Interviewer: The target is a BetR domain-containing protein from Ruminococcus, possibly just one domain of it: MTDTQLLMSCIKNCKLNVKSVAAQLNLTRQGFWKKITGRSEFKQSEIGKLTRLLKLDVDTQYKIFFANAVD

The starting binder is an antibody Fv: VH: EVQLVESGGGLVKPGGSLKLSCAASGFTFSSSSMSWVRQTPEKRLELVAHISHDGSSKYYPDTVKGRFTISRDNAKNTLYLQMSSLKSEDTAMYYCTRNEGNAFLFEYWGQGTTLTVSS VL: DIVMTQSHKFMSTSVGDRVSITCKASQDIDEFLAWYQQRPGQSPKLLIYSADFRYTGVPDRFTGSGSGTDFTFTISSVQAEDLAVYYCQQIFQKPTTFGGGTKLEIK

Computed backbone of the complex, before any changes:
Amino acid sequence: MTDTQLLMSCIKNCKLNVKSVAAQLNLTRQGFWKKITGRSEFKQSEIGKLTRLLKLDVDTQYKIFFANAVD
Amino acid sequence: EVQLVESGGGLVKPGGSLKLSCAASGFTFSSSSMSWVRQTPEKRLELVAHISHDGSSKYYPDTVKGRFTISRDNAKNTLYLQMSSLKSEDTAMYYCTRNEGNAFLFEYWGQGTTLTVSS
Amino acid sequence: DIVMTQSHKFMSTSVGDRVSITCKASQDIDEFLAWYQQRPGQSPKLLIYSADFRYTGVPDRFTGSGSGTDFTFTISSVQAEDLAVYYCQQIFQKPTTFGGGTKLEIK
Repeated sequence: MTDTQLLMSCIKNCKLNVKSVAAQLNLTRQGFWKKITGRSEFKQSEIGKLTRLLKLDVDTQYKIFFANAVD
Repeated sequence: EVQLVESGGGLVKPGGSLKLSCAASGFTFSSSSMSWVRQTPEKRLELVAHISHDGSSKYYPDTVKGRFTISRDNAKNTLYLQMSSLKSEDTAMYYCTRNEGNAFLFEYWGQGTTLTVSS
Repeated sequence: DIVMTQSHKFMSTSVGDRVSITCKASQDIDEFLAWYQQRPGQSPKLLIYSADFRYTGVPDRFTGSGSGTDFTFTISSVQAEDLAVYYCQQIFQKPTTFGGGTKLEIK
């Protein structure tokens, strides 16, 4: 389950917005919204792109995408 | 159809305690994040508490932190709010809400239960 | 905390009119803004999320727009059942906060 608030904070800290991040992932805004709220899962390639785009370290990546992945 | 039915409201003196309940049906309760949201007599809406689907993560704004405890019983499809050290400012209609995923979007709301804190 | 301001507490309109309700955030919240409707005697109902997405079952006369700090909620052709208080909410930062509400009155 994605940590929605931490991900949005990372996007803002990089001076980005949802629209531009969605475009970088080749997603519509609606498709990206479903993923950041946990209604749809990110693909491994999307997690990789987000990690590079947002300059996530391993600990932050784990907290965003994997720490609550038990559903 | 989604149903959320709050109960347990009433009149309480300042410093008192009360526990609210919310009976849920019409959806998979154990897969949903839940919140309590209150509406003051001035009609302002405020988040009171939030709980993840399995109860592992809880959030409280500073106005109630340390005084209120949110909990859930997934076997009984019931959400709870334990309130203590009640103040007149806690007087409000308390709504049980279902959230979209981990966002603070309140998709469904119950009818509410009223708490009045008065001398 | 992020303060959400709805500058008009009341607005008056007629059936069939187009009406717009505004909401301003005290800081940039990107598109993380929701709109709720509360009809008299009822609990709030989610209408719009992420600034412009209609929630399931919401009629298409209800639209939202904006990003950053300035947001607008529009009813393209008001109906009698649209008599309600409308609230905006930022979902960008904890604690989530609501605007003070705008009561739409139908002449």

Where does it sit?

Designer: On a mostly helical surface that includes target Met8, Val18, Trp33, Arg29 and Arg39. The heavy chain (HC) reaches it through CDR-H3, and the light chain (LC) through all its CDRs and a framework residue. Numbering is sequential along each chain, and residues without HC or LC belong to the target. Every structure and outcome here is a computed prediction, with nothing measured in a lab.

Interviewer: In CDR-L1, LC Phe32 lies against target Met8, Val18, Trp33 and Ile36. What does LC p.Phe32Tyr do?

Designer: The candidate ranks about level with the start, which remains the baseline. Tyrosine leaves Ile36 but keeps the other contacts, so the added hydroxyl seems tolerated.

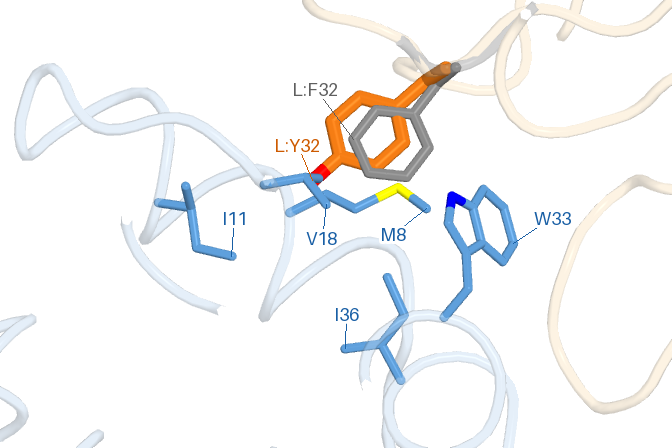
LC p.Phe32Tyr, with the old side chain in gray, the new in orange, and target Met8, Val18, Trp33 and Ile36 in blue. In every panel, a dashed line is a polar contact in that particular model; some don't hold up in repeat predictions, and the text doesn't count them.

Interviewer: LC Tyr49, in the framework, rests on target Trp33. How does LC p.Tyr49Leu fare?

Designer: It ranks lower. Leucine still meets Trp33, but neighboring LC Ser50 loses its backbone hydrogen bond to Arg29. The aromatic ring may help position this stretch.

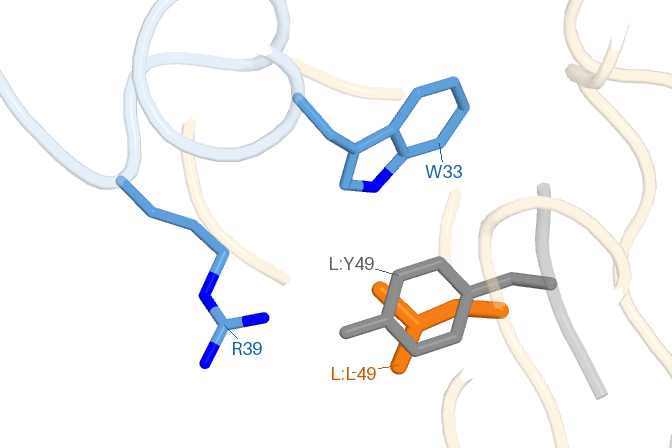
LC p.Tyr49Leu with target Trp33 and Arg39.

Interviewer: LC Ser50 in CDR-L2 makes that backbone bond and also touches Trp33. What about LC p.Ser50Leu?

Designer: This is expected to be a stronger binder and becomes the baseline. Both interactions persist, and the larger, nonpolar leucine probably covers the tryptophan ring better.

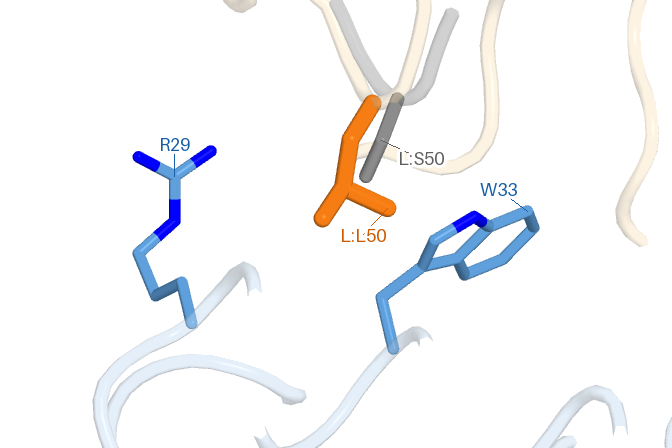
LC p.Ser50Leu with target Arg29 and Trp33.

Interviewer: LC Glu31 in CDR-L1 leans on target Val18 and Arg29, forming a salt bridge with the arginine. And LC p.Glu31Asp?

Designer: That candidate ranks lower. Aspartate keeps the bridge without the packing, while HC Leu105 settles against Trp33. The shorter side chain may meet the arginine at a less favorable angle.

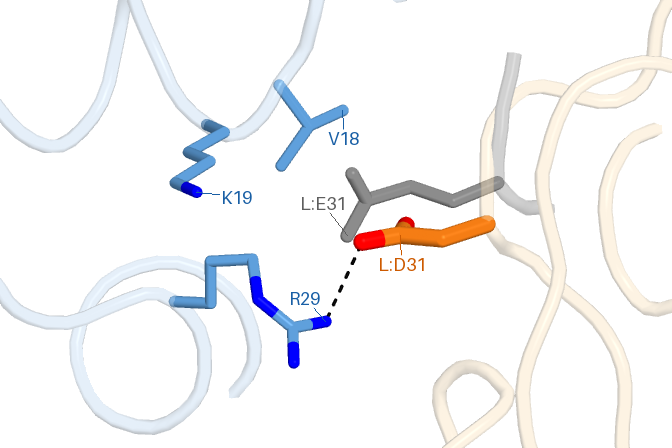
LC p.Glu31Asp with target Val18, Lys19 and Arg29.

Interviewer: LC Phe53 in CDR-L2 sits against target Arg29 and Gln30. What happens with LC p.Phe53His?

Designer: The prediction is a weaker binder. Histidine contacts only Gln30, and its polar ring may suit this spot less well than a hydrophobic group.

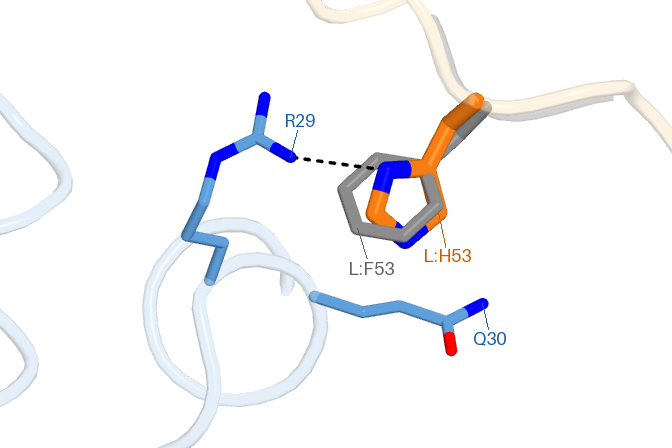
LC p.Phe53His with target Arg29 and Gln30.

Interviewer: In CDR-L3, LC Lys94 lies along target Gln5. How about LC p.Lys94Tyr?

Designer: It ranks below the baseline. Tyrosine only grazes Gln5, though LC Leu50 gains contact with Arg29. A rigid ring presumably cannot follow the glutamine as flexible lysine does.

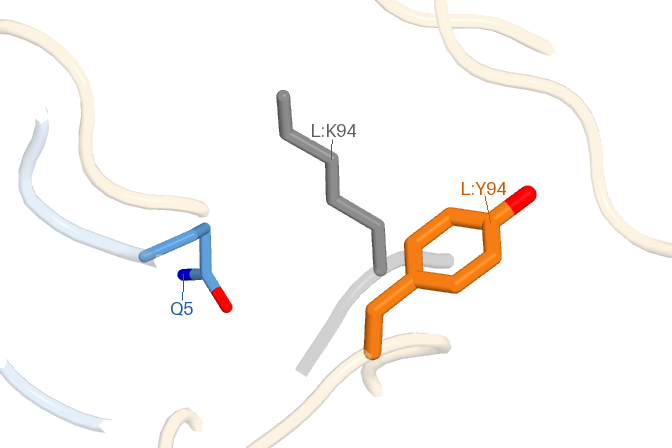
LC p.Lys94Tyr with target Gln5.

Interviewer: LC Asp52 in CDR-L2 forms a salt bridge with target Arg29. Where does LC p.Asp52Leu land?

Designer: Lower in the ranking. Leucine hardly reaches the arginine, and the backbone bond from LC Leu50 goes too. The negative charge likely helps hold Arg29 against this loop.

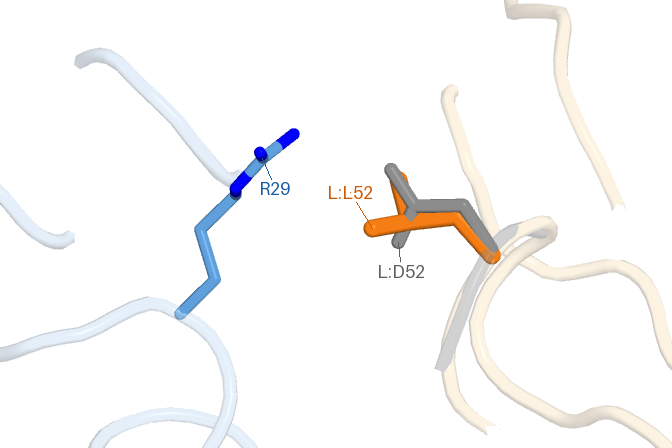
LC p.Asp52Leu with target Arg29.

Interviewer: HC Leu105 in CDR-H3 just brushes target Trp33. What does HC p.Leu105Phe bring?

Designer: It is expected to be a much weaker binder. Phenylalanine does press against Trp33, but HC Glu100 loses its packing with Arg39. The extra bulk may distort the loop, costing more than the new contact gives.

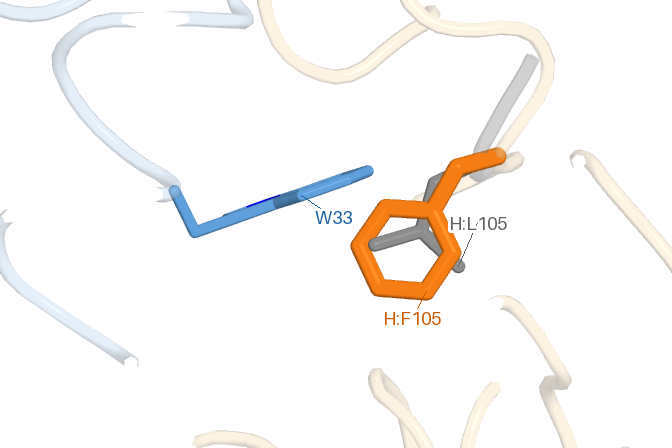
HC p.Leu105Phe with target Trp33.

Interviewer: HC Asn102, in the same loop, touches target Met1, hydrogen-bonds to the Thr2 backbone, and pairs backbone to backbone with Thr37. What of HC p.Asn102Met?

Designer: It ranks far lower. The prediction cannot place this candidate reliably, so there are no contacts to explain the drop.

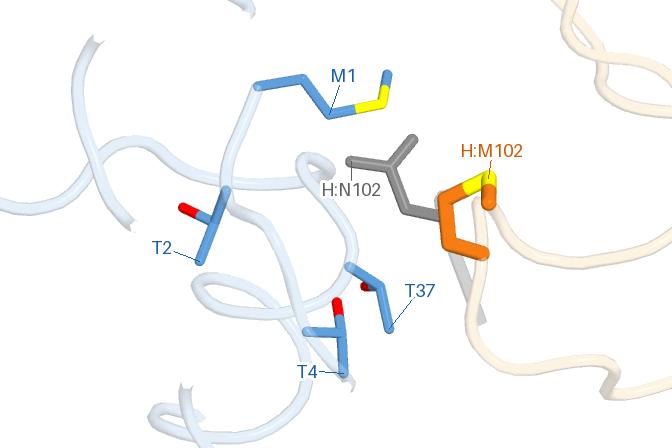
HC p.Asn102Met with target Met1, Thr2 and Thr37.

Interviewer: HC Ser52 in CDR-H2 has no consistent contact with the target. Does HC p.Ser52Lys change anything?

Designer: The ranking is essentially unchanged, and the baseline stays. Lysine merely skims target Asn68, probably too lightly to matter.

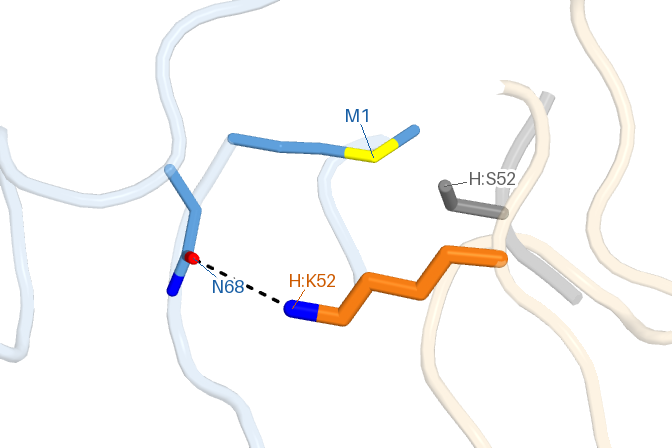
HC p.Ser52Lys with target Met1 and Asn68.

Interviewer: Back to HC Asn102, with its links to target Met1, Thr2 and Thr37. How does HC p.Asn102Asp do?

Designer: A weaker binder is expected. Aspartate keeps Met1 and Thr37 but loses the Thr2 bond. HC Phe104 also leaves Gln5, while LC Lys94 gains a backbone bond there. A negative charge may sit poorly so close to the target's backbone carbonyls.

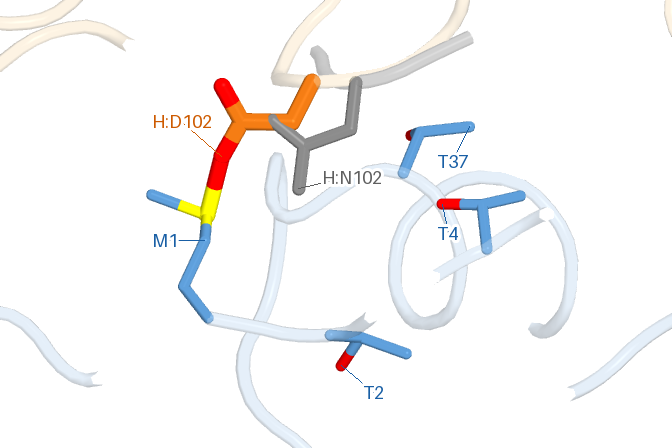
HC p.Asn102Asp with target Met1, Thr2 and Thr37.

Interviewer: And HC p.Ser52His, at the serine with no steady partner?

Designer: It ranks about the same and is not kept. LC Leu50 picks up Arg29, but histidine itself finds no lasting contact, suggesting this position lies at the fringe.

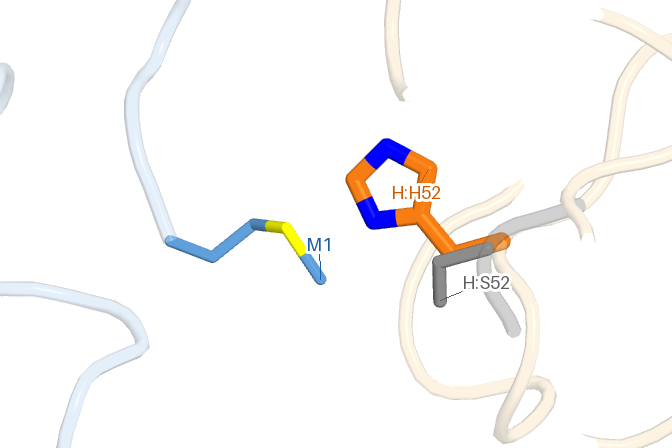
HC p.Ser52His with target Met1.

Interviewer: HC Glu100 in CDR-H3 hydrogen-bonds to target Trp33 and rests against it and Arg39. What about HC p.Glu100Trp?

Designer: This candidate ranks higher and is the new baseline. Tryptophan spans Trp33, Thr37 and Arg39, with a hydrogen bond to Thr37. LC Asp28 gains a backbone bond to Lys12, and LC Leu50 meets Arg29. The broad ring probably fills this patch better than glutamate, and aromatic faces pair well with arginine.

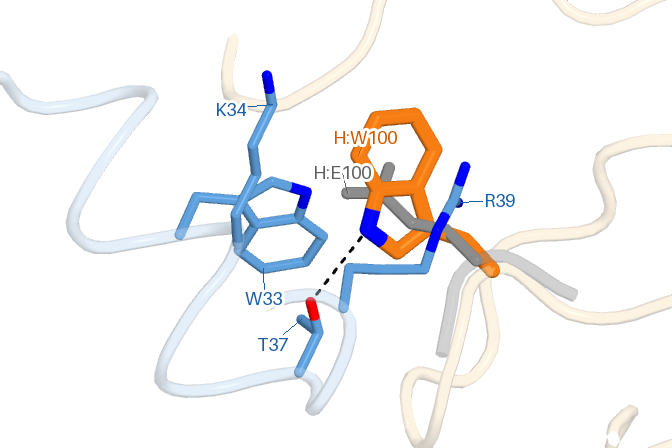
HC p.Glu100Trp with target Trp33, Thr37 and Arg39.

Interviewer: On this baseline, LC Glu31 still touches target Val18 and bridges to Arg29. How does LC p.Glu31Asp fare here?

Designer: Again it ranks lower. Aspartate retains only the bridge. LC Asp28 loses its bond to Lys12, LC Asp30 leaves Asn17, and LC Leu50 leaves Arg29. The shorter reach may shift the surrounding loop.

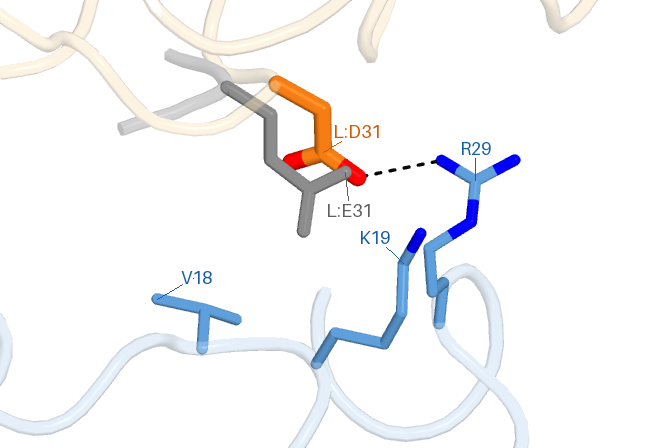
LC p.Glu31Asp with target Val18, Lys19 and Arg29.

Interviewer: LC Phe32 still contacts target Met8, Val18, Trp33 and Ile36. What does LC p.Phe32Tyr do alongside LC Leu50 and HC Trp100?

Designer: Now it is expected to be a stronger binder, and it becomes the baseline. Tyrosine gives up Ile36 as before, and LC Glu31 comes off Val18, so the contacts do not explain the gain. The swap's value appears to depend on the earlier changes.

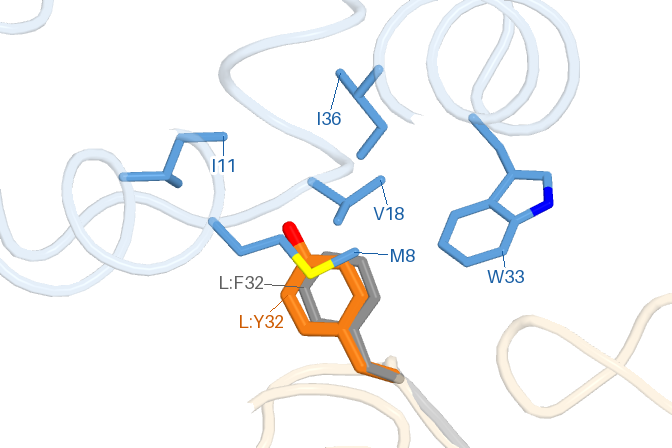
LC p.Phe32Tyr with target Met8, Val18, Trp33 and Ile36.

Interviewer: That leaves LC Glu31 with just its salt bridge to target Arg29. What happens with LC p.Glu31Asp now?

Designer: It still ranks lower, although aspartate makes the same bridge. Lost packing therefore cannot be the whole explanation, and glutamate's length may simply allow better geometry.

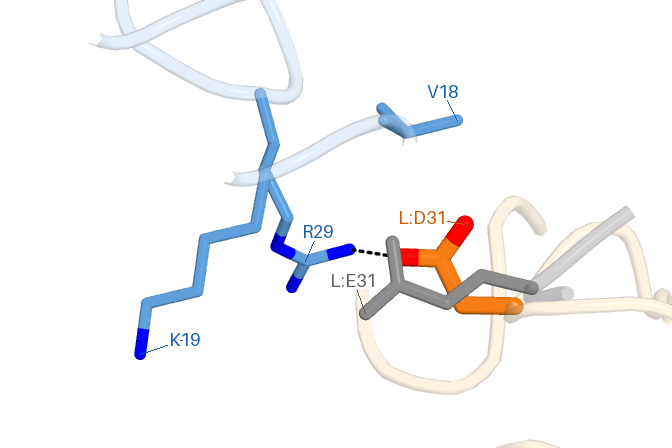
LC p.Glu31Asp with target Val18, Lys19 and Arg29.

Interviewer: HC Asn102 now bonds to the backbones of target Thr2 and Thr37. How about HC p.Asn102Tyr?

Designer: The ranking holds about steady, so asparagine stays. Tyrosine keeps the Thr37 pairing and spreads over Met1, Thr2, Thr37 and Gly38. That packing may offset the missing Thr2 bond, which is apparently not essential.

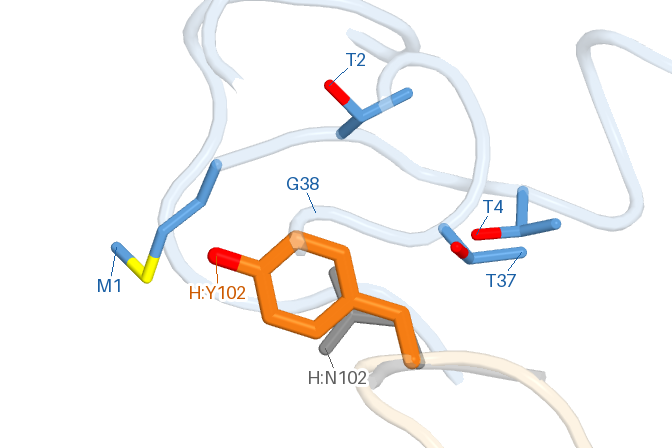
HC p.Asn102Tyr with target Met1, Thr2, Thr37 and Gly38.

Interviewer: LC Phe53 remains against target Arg29 and Gln30. And LC p.Phe53Leu?

Designer: It ranks on a par with the baseline and is not adopted. Like histidine, leucine touches only Gln30. Hydrophobic character may thus matter more than reaching Arg29, although the two swaps have different baselines.

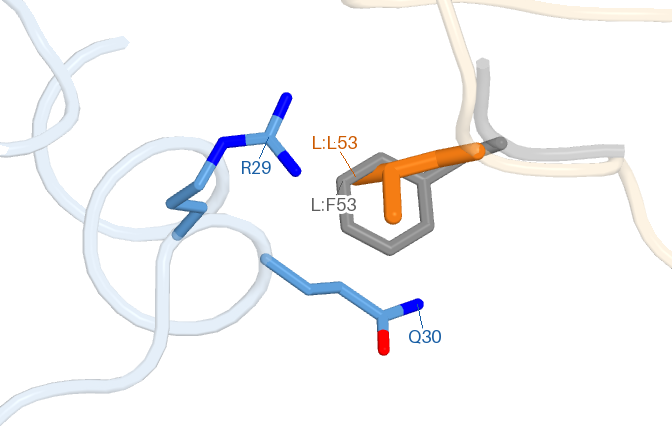
LC p.Phe53Leu with target Arg29 and Gln30.

Interviewer: Which design is best overall?

Designer: The one carrying LC p.Ser50Leu / HC p.Glu100Trp / LC p.Phe32Tyr. It ranks far higher than the start, and its interface is predicted with confidence.

Its sequence is: VH: EVQLVESGGGLVKPGGSLKLSCAASGFTFSSSSMSWVRQTPEKRLELVAHISHDGSSKYYPDTVKGRFTISRDNAKNTLYLQMSSLKSEDTAMYYCTRNWGNAFLFEYWGQGTTLTVSS VL: DIVMTQSHKFMSTSVGDRVSITCKASQDIDEYLAWYQQRPGQSPKLLIYLADFRYTGVPDRFTGSGSGTDFTFTISSVQAEDLAVYYCQQIFQKPTTFGGGTKLEIK

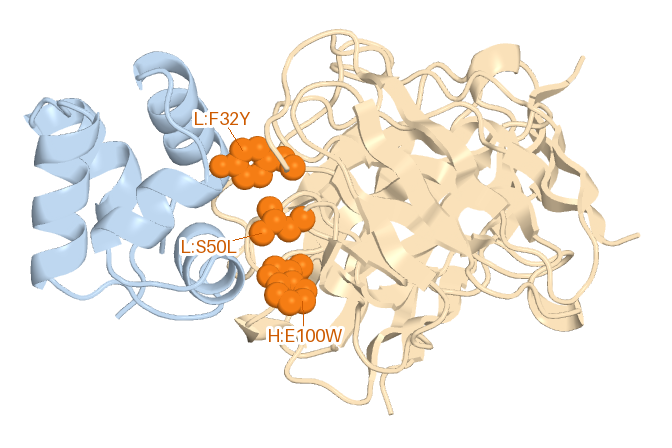
The whole final complex, with the target in pale blue, the binder in pale orange, and side chains that differ from the start as orange spheres.

Interviewer: What does this target want from a binder?

Designer: The predictions favor surrounding target Trp33 with large nonpolar or aromatic side chains: tryptophan at HC 100, leucine at LC 50, tyrosine at LC 49 and, with those in place, tyrosine at LC 32. For target Arg29 they favor acidic partners, specifically glutamate at LC 31 and aspartate at LC 52.

HC 102 pairs with the Thr37 backbone and accepts asparagine or tyrosine. LC 53 suits a hydrophobic residue, and LC 94 does better with lysine than tyrosine. HC Glu107 bridging to Arg39 and LC Phe92 against Met8 and Lys12 also support the modelled interface, though no swap tests them. HC 52 seems to offer little.

The predictions argue against shortening LC Glu31, removing the charge of LC Asp52, putting leucine at LC 49 or histidine at LC 53, and placing aspartate at HC 102. Above all, they disfavor methionine at HC 102 and phenylalanine at HC 105, where closer contact with Trp33 comes with a much lower ranking.